User: The target is a LytTr DNA-binding domain protein from Prevotellaceae: MENKLCFSVYGELYVVDLDRMLYFEADDHYTHVYYSSGTHFMIPFGLAKVEAALSNKGRAGDAFLRLGRKYIVNIRRVFHVNAVKQVAVLADDHGTNYTLRLPKPVLRMLMEDISGKPQITTTQS

The starting nanobody, numbered sequentially along its chain, is: QVQLVESGGALVQPGGSLRLSCAASGFTFSMSSMDWYRQAPGKEREWVAGINFYDSVKSYEDSVKGRFTISRDDARNTVYLQMNSLKPEDTAVYYCAKRMYSGNLEPYFNWGQGTQVTVSS

The two are predicted to dock like this:
């Protein structure tokens, strides 16, 4: 289960396939899981527990970026960011777009971490 | 150039406390989320705690919840880790980290040199 998060509660096992992930969304003590296939389900764990599991998953978890209190986003699935309109857009495998509304400072952080200080400039010097 | 310098590690008895600091430079600290990781001998690095820049939401690995507190001082470009009720299993080199993305969206971390925390009687 190389690219999977597993959560056990009371004899239940919840398995989240990271290769299929678009994003996670907080819902009080639950987390919505949105897959690239369009599948959506909930797990009975808050976003903080999901973040902790991802942070300890090594390379498989490193592509998942926490964005405020509400979202953890697979950065590899983001195809458009518009800080003025306060949106980030992800696309699933079927061309359906998911528009996340995010605070402008969060989107500017995302853009700065990808494009404002490009890796080539910071590493090739 | 991202630079991270950890300090505050020491030898301490079980039940003791330490405060770690990480001085940061070479990036816009006030627009950056920061993390603490640790690495015990013979083990992989593991995540300990994180703090967002925007809303200062803090998150913790389960084994340190209630004992460790992450905080930040944006005026001094410094992230802290207050460690209370220390246990022998907390023995590790502690690193602060800044996550970045390459031009092809591959994640990577900038690490400090680390600071040694040793908890033993």
């Amino acid at each position: 289960m190389e690219n999977k998060l597993c959560f056990s509660v009371y004899g239940e096992l919840y398995v989240v396939d990271l290769d299929r992930m678009l994003y996670f969304e907080a819902d009080d003590h639950y987390t919505h899981v949105y897959y690239s296939s369009g599948t959506h389900f909930m797990i009975p764990f808050g976003l903080a527990k999901v973040e902790a599991a991802l942070s300890n998953k090594g390379r498989a978890g490193d592509a998942f970026l926490r964005l405020g209190r509400k979202y953890i986003v697979n950065i590899r699935r983001v195809f458009h960011v518009n800080a003025v309109k306060q949106v980030a857009v992800l696309a699933d495998d079927h061309g359906t777009n998911y528009t996340l509304r995010l605070p402008k400072p969060v989107l500017r952080m995302l853009m700065e971490d990808i494009s404002g200080k490009p890796q080539i400039t910071t590493t090739q010097s | 150039q991202v630079q991270l310098v950890e300090s505050g590690g020491a030898l301490v008895q079980p039940g003791g406390s330490l405060r770690l600091s990480c001085a940061a430079s070479g990036f816009t600290f006030s627009m950056s989320s920061m993390d603490w990781y640790r690495q015990a001998p013979g083990k992989e690095r593991e995540w300990v705690a994180g703090i967002n820049f925007y809303d200062s939401v803090k998150s913790y690995e389960d084994s340190v919840k209630g004992r460790f507190t992450i905080s930040r001082d944006d005026a001094r470009n410094t992230v802290y880790l207050q460690m209370n009720s220390l246990k022998p299993e907390d023995t590790a080199v502690y690193y602060c980290a800044k996550r970045m993305y390459s031009g092809n969206l591959e994640p990577y971390f900038n690490w400090g040199q680390g600071t040694q925390v040793t908890v033993s009687s």

All structures and outcomes here come from computation rather than experiment.

Is serine in place of the binder's Asn52 something I'd regret ordering?

Model: No, predicted binding improves greatly. Asn52, in CDR2, rests against target Arg66, whereas serine only grazes target Glu51. Elsewhere, the backbone of binder Thr28 gains a hydrogen bond to target Glu112 and binder Val57 meets target Ala48, while binder Phe53 and Tyr54 leave target Val106. Since serine contributes little directly, its smaller size may let the binder settle better. This variant becomes the best design so far.

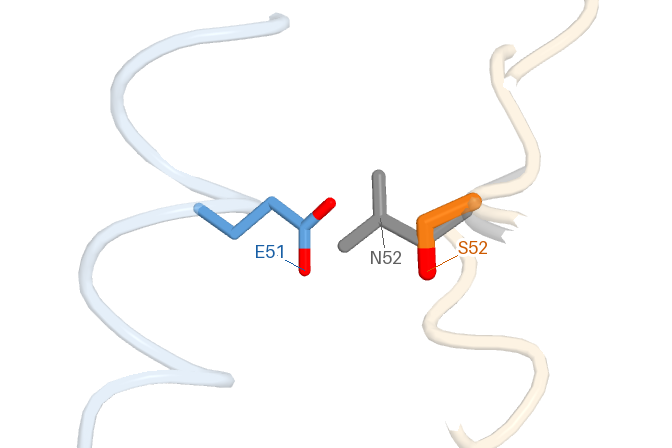
Serine (orange) in place of binder Asn52 (gray), with target Glu51 (blue) and the old binder laid onto the new pose. Each close-up shows one of several predicted models, with close polar atoms joined by dashes; some don't hold up in repeat predictions, and the text doesn't count them.

User: Would glutamine in place of Tyr54 hurt the binder's modelled grip?

Model: Yes, it is expected to weaken binding. This CDR2 tyrosine lies against target Arg66, Gly68 and Arg69, while glutamine only brushes target Gly68, Arg69 and Val106. Other contacts come and go, but a flexible amide is probably a poor substitute for the broad ring. Tyr54 stays.

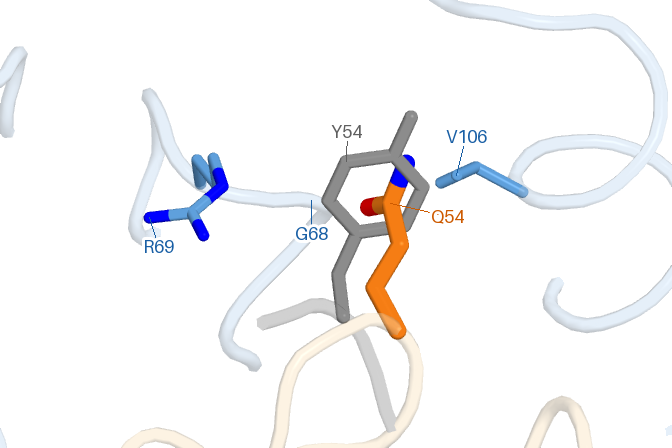
Glutamine in place of binder Tyr54, with target Gly68, Arg69 and Val106 and the old binder laid onto the new pose.

User: Does the variant with phenylalanine in place of Tyr101 lose predicted affinity?

Model: No, it gains affinity in the model. This CDR3 residue gives up a hydrogen bond to the target's Asp62 backbone, but still sits against target Leu65, Ile75 and Ile114 and now meets Ala63. Its backbone keeps a hydrogen bond with target Asp113 and adds bonding to Ser115. This largely nonpolar patch seems to prefer a ring without a hydroxyl. Phe101 is carried forward with Ser52.

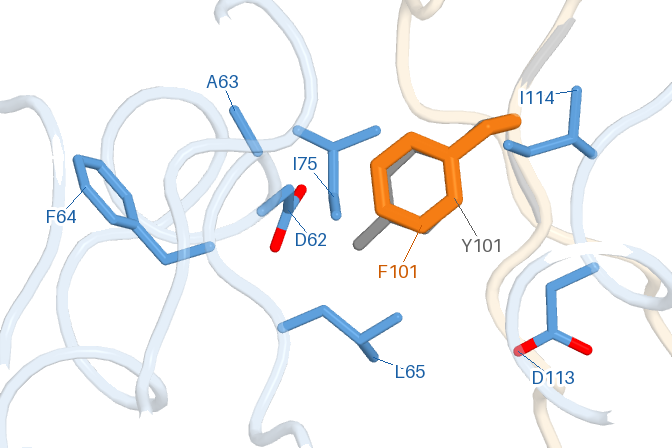
Phenylalanine in place of binder Tyr101, among target residues including Asp62, Leu65, Ile75 and Ile114.

User: Would I regret ordering leucine in place of the binder's Phe109?

Model: Probably; predicted binding gets much worse. Phe109, in CDR3, leans on target Asp62. The leucine variant cannot be placed reliably on the target, so its contacts are unknown. The ring may support the loop as well as touch the target, and it is kept.

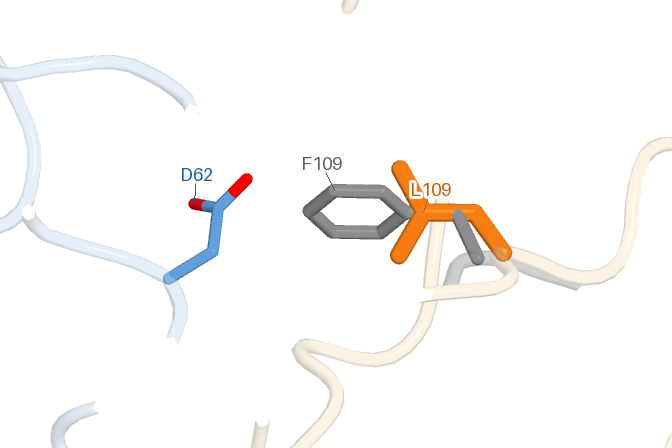
Leucine in place of binder Phe109, laid onto the earlier design's pose beside target Asp62.

User: Would serine in place of Pro107 loosen the binder's predicted hold?

Model: Yes, modelled binding weakens sharply. Both residues sit against target Asp62 from CDR3, and the only contact lost is between binder Tyr54 and target Gly68. That hardly explains so large a drop. Proline restricts the backbone, so it may hold the loop in a useful shape. Pro107 stays.

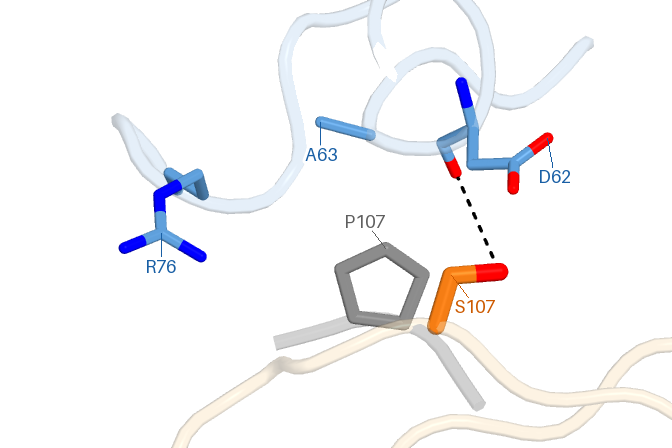
Serine in place of binder Pro107, with target Asp62, Ala63 and Arg76.

User: Does leucine in place of Phe53 cost the binder any computed affinity?

Model: No, predicted affinity is about the same. This CDR2 phenylalanine only skims target Arg66 and Met109, and leucine makes no consistent contact, so there was apparently little to lose. The best design so far keeps Phe53.

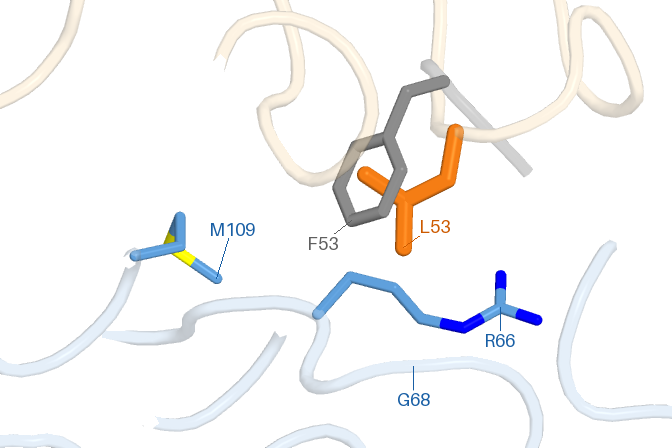
Leucine in place of binder Phe53, with target Arg66, Gly68 and Met109.

User: Is valine in place of the binder's Leu105 an order I'd regret?

Model: Probably; binding is predicted to be far worse. Leu105, in CDR3, touches both Ile75 and Ile114 of the target. Valine keeps target Ile75 and meets Arg76, but loses Ile114. The shorter side chain likely cannot span the two isoleucines, and a new contact between binder Phe101 and target Asp113 does not compensate. Leu105 is retained.

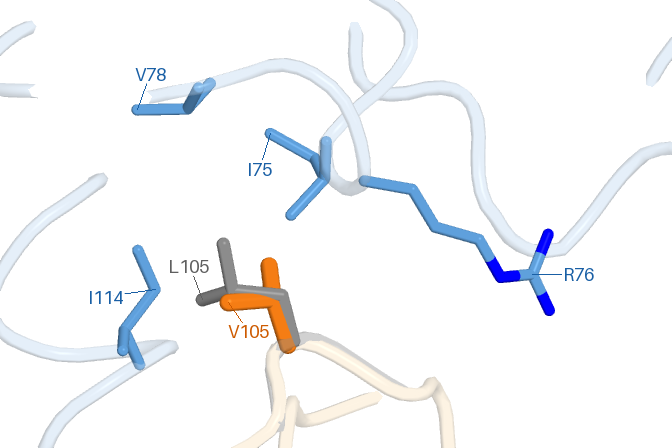
Valine in place of binder Leu105, with target Ile75, Arg76, Val78 and Ile114.

User: Would tryptophan in place of Met31 hurt the binder's grip in the model?

Model: No, binding is expected to hold steady. Met31, in CDR1, lies against target Pro105, Val106 and Met109, whereas tryptophan meets target Arg108 and the pose shifts. Binder Trp47 and Phe53 gain contacts while binder Tyr54 and Val57 lose some, so the changes may cancel. The replacement is not carried forward.

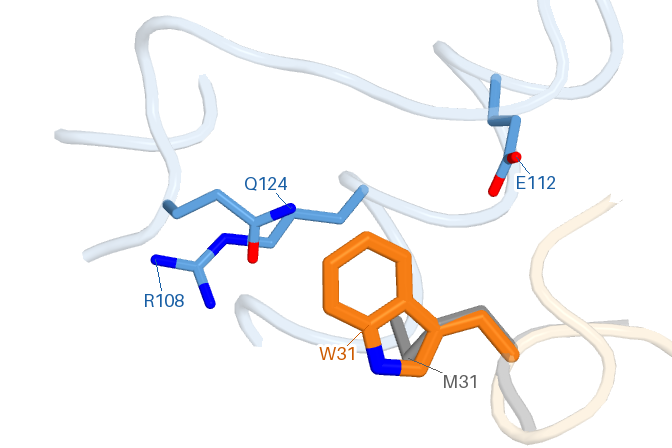
Tryptophan in place of binder Met31, with target Arg108, Glu112 and Gln124 and the old binder laid onto the new pose.

User: Does the variant with tyrosine in place of Ser102 lose predicted affinity?

Model: Yes, computed affinity falls. This CDR3 serine grazes target Ile114 and Ser115, and tyrosine presses more fully on Ser115. Despite some gains elsewhere, binder Met31 loses target Val106 and Met109, and binder Tyr54 loses target Arg66. Making room for the ring may disturb the other loops. Ser102 stays.

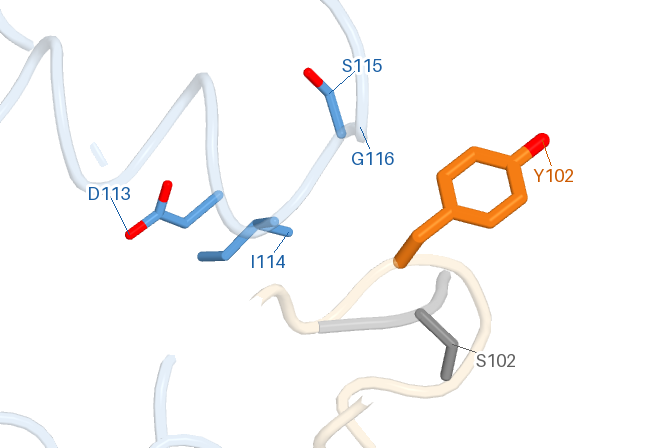
Tyrosine in place of binder Ser102, with target Asp113, Ile114, Ser115 and Gly116.

User: Would I regret ordering aspartate in place of the binder's Met100?

Model: Probably; modelled binding gets worse. Met100, in CDR3, rests on target Asp113, and aspartate puts a second negative charge close to it. Repulsion plausibly contributes, and binder Met31 and Tyr54 also lose contacts, although others form. Met100 is kept.

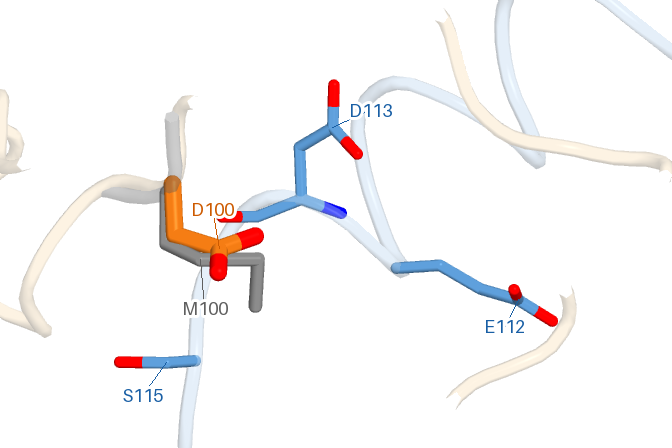
Aspartate in place of binder Met100, with target Glu112, Asp113 and Ser115.

User: Would histidine in place of Met100 hurt the binder's predicted grip?

Model: Yes, it is expected to weaken binding severely. Methionine lies against target Asp113, but this variant has no dependable bound arrangement, so contacts cannot explain the loss. Histidine is usually neutral, which suggests that avoiding a negative charge is not enough here. Methionine remains.

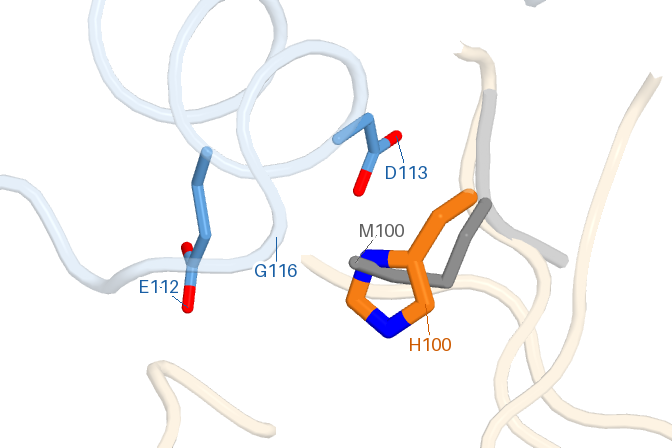
Histidine in place of binder Met100, with target Glu112, Asp113 and Gly116.

User: Does the variant with leucine in place of Gly103 lose modelled affinity?

Model: No, predicted affinity is essentially preserved. This CDR3 glycine lightly touches target Ser115, and leucine touches target Ile114 just as lightly. The added nonpolar bulk apparently finds nowhere to bury itself. Gly103 stays.

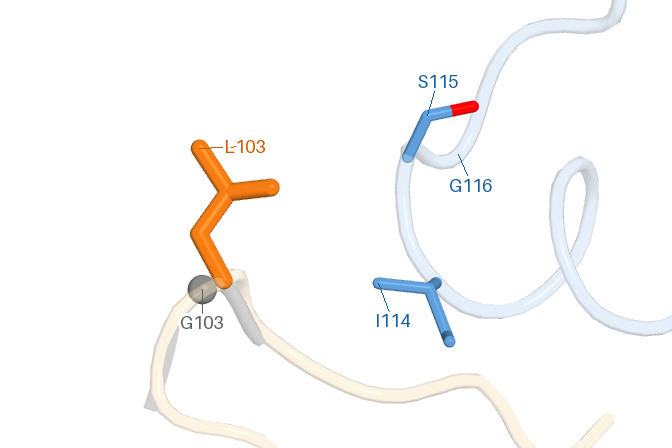
Leucine in place of binder Gly103, with target Ile114, Ser115 and Gly116.

User: Is tyrosine in place of the binder's Phe53 something I'd regret ordering?

Model: No, it improves predicted binding. Where phenylalanine only skims target Arg66 and Met109, tyrosine settles against both and hydrogen-bonds to the target backbone at Arg66 and Gly68. Binder Met100 also gains contact with target Gly116. The hydroxyl probably anchors an otherwise loose ring, which fits with leucine making little difference here. Tyr53 joins Ser52 and Phe101 in the best design so far.

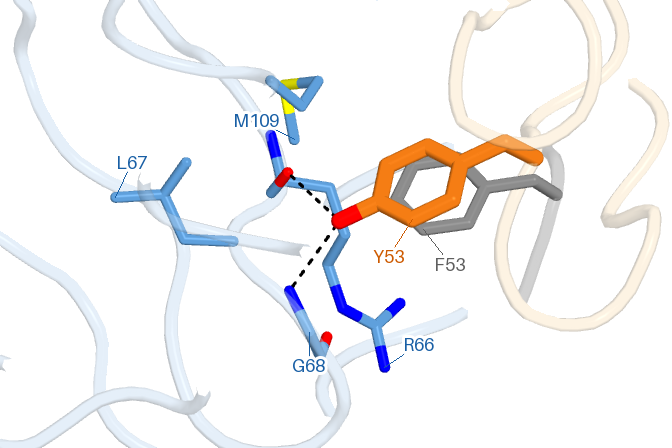
Tyrosine in place of binder Phe53, with target Arg66, Leu67, Gly68 and Met109.

User: Would tyrosine in place of Met100 weaken the binder's modelled hold?

Model: No, binding is predicted to stay about level. Methionine touches target Asp113 and Gly116, while tyrosine keeps only Asp113. A large, uncharged side chain with ample nonpolar surface seems an adequate substitute, but with no clear gain Met100 stays.

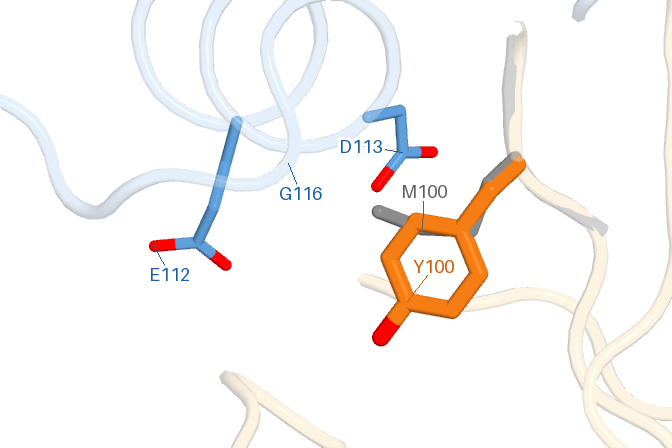
Tyrosine in place of binder Met100, with target Glu112, Asp113 and Gly116.

User: Does the variant with tryptophan in place of Ser33 lose computed affinity?

Model: Yes, affinity is lost in the prediction. Ser33, in CDR1, hardly reaches target Glu51. Tryptophan lies against target Glu51 and Ser55, and binder Ser59 gains a hydrogen bond to the target's Ala52 backbone. However, binder Tyr53 loses its hydrogen bond to target Arg66 and its packing against Arg66 and Met109. The bulky ring seems to gain its contacts at the expense of more useful ones. Ser33 is retained.

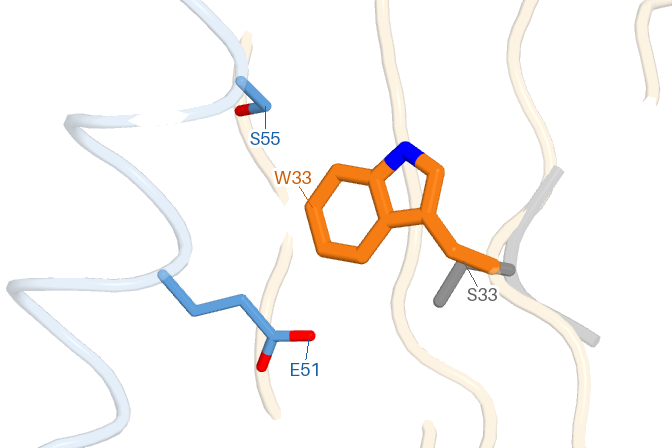
Tryptophan in place of binder Ser33, with target Glu51 and Ser55.

User: Would I regret ordering asparagine in place of the binder's Ser102?

Model: Not really; predicted binding is about unchanged. Both residues merely brush target Ile114. A modest polar side chain appears to be tolerated where the larger tyrosine is not. The best design so far keeps serine.

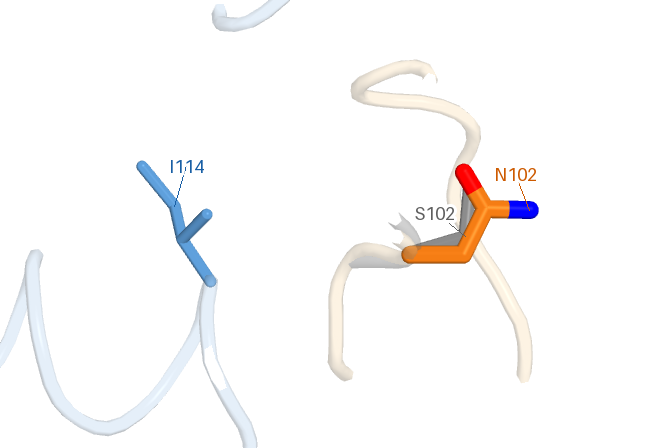
Asparagine in place of binder Ser102, with target Ile114.

User: Would arginine in place of Met100 hurt the binder's predicted grip?

Model: Yes, computed binding weakens greatly. Methionine sits against target Asp113 and Gly116, so a salt bridge from arginine might seem likely, yet the variant has no trustworthy placement from which to read contacts. Taken with aspartate, histidine and tyrosine, this suggests that the position prefers uncharged, largely nonpolar side chains. Met100 stays.

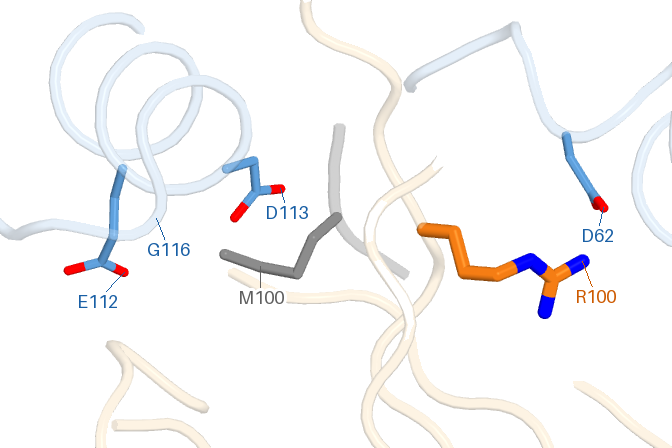
Arginine in place of binder Met100, laid onto the earlier design's pose with target Asp62, Glu112, Asp113 and Gly116.

User: Which design comes out best overall?

Model: The one with serine in place of Asn52, tyrosine in place of Phe53 and phenylalanine in place of Tyr101. It is predicted to bind far better than the start, and its interface is modelled with confidence.

Its sequence is: QVQLVESGGALVQPGGSLRLSCAASGFTFSMSSMDWYRQAPGKEREWVAGISYYDSVKSYEDSVKGRFTISRDDARNTVYLQMNSLKPEDTAVYYCAKRMFSGNLEPYFNWGQGTQVTVSS

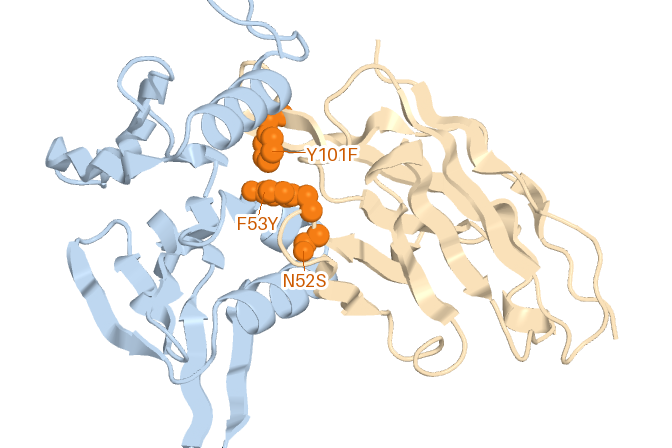
The whole final complex, with the target pale blue, the binder pale orange and the side chains that differ from the start as orange spheres.

User: What does this target want from a binder?

Model: The predictions favor a CDR3 that covers the target's nonpolar patch at Leu65, Ile75 and Ile114, using phenylalanine at binder position 101 and the reach of leucine at 105. They also favor keeping binder Pro107 and Phe109 against target Asp62, and methionine or tyrosine at binder position 100. Around these, binder Lys98 pairs with target Asp113, binder Glu106 pairs with target Arg59 and Arg76, and binder Arg99 hydrogen-bonds to the target backbone, though no variant tests those three.

In CDR2, they favor a small serine at 52, a tyrosine at 53 that bonds to the target backbone at Arg66 and Gly68, and a tyrosine ring at 54 against target Arg66, Gly68 and Arg69.

They argue against aspartate, histidine or arginine at binder position 100, large rings at 33 and 102, and giving up the side chains at 54, 105, 107 or 109. Extra bulk at binder positions 31 and 103 brings no predicted benefit.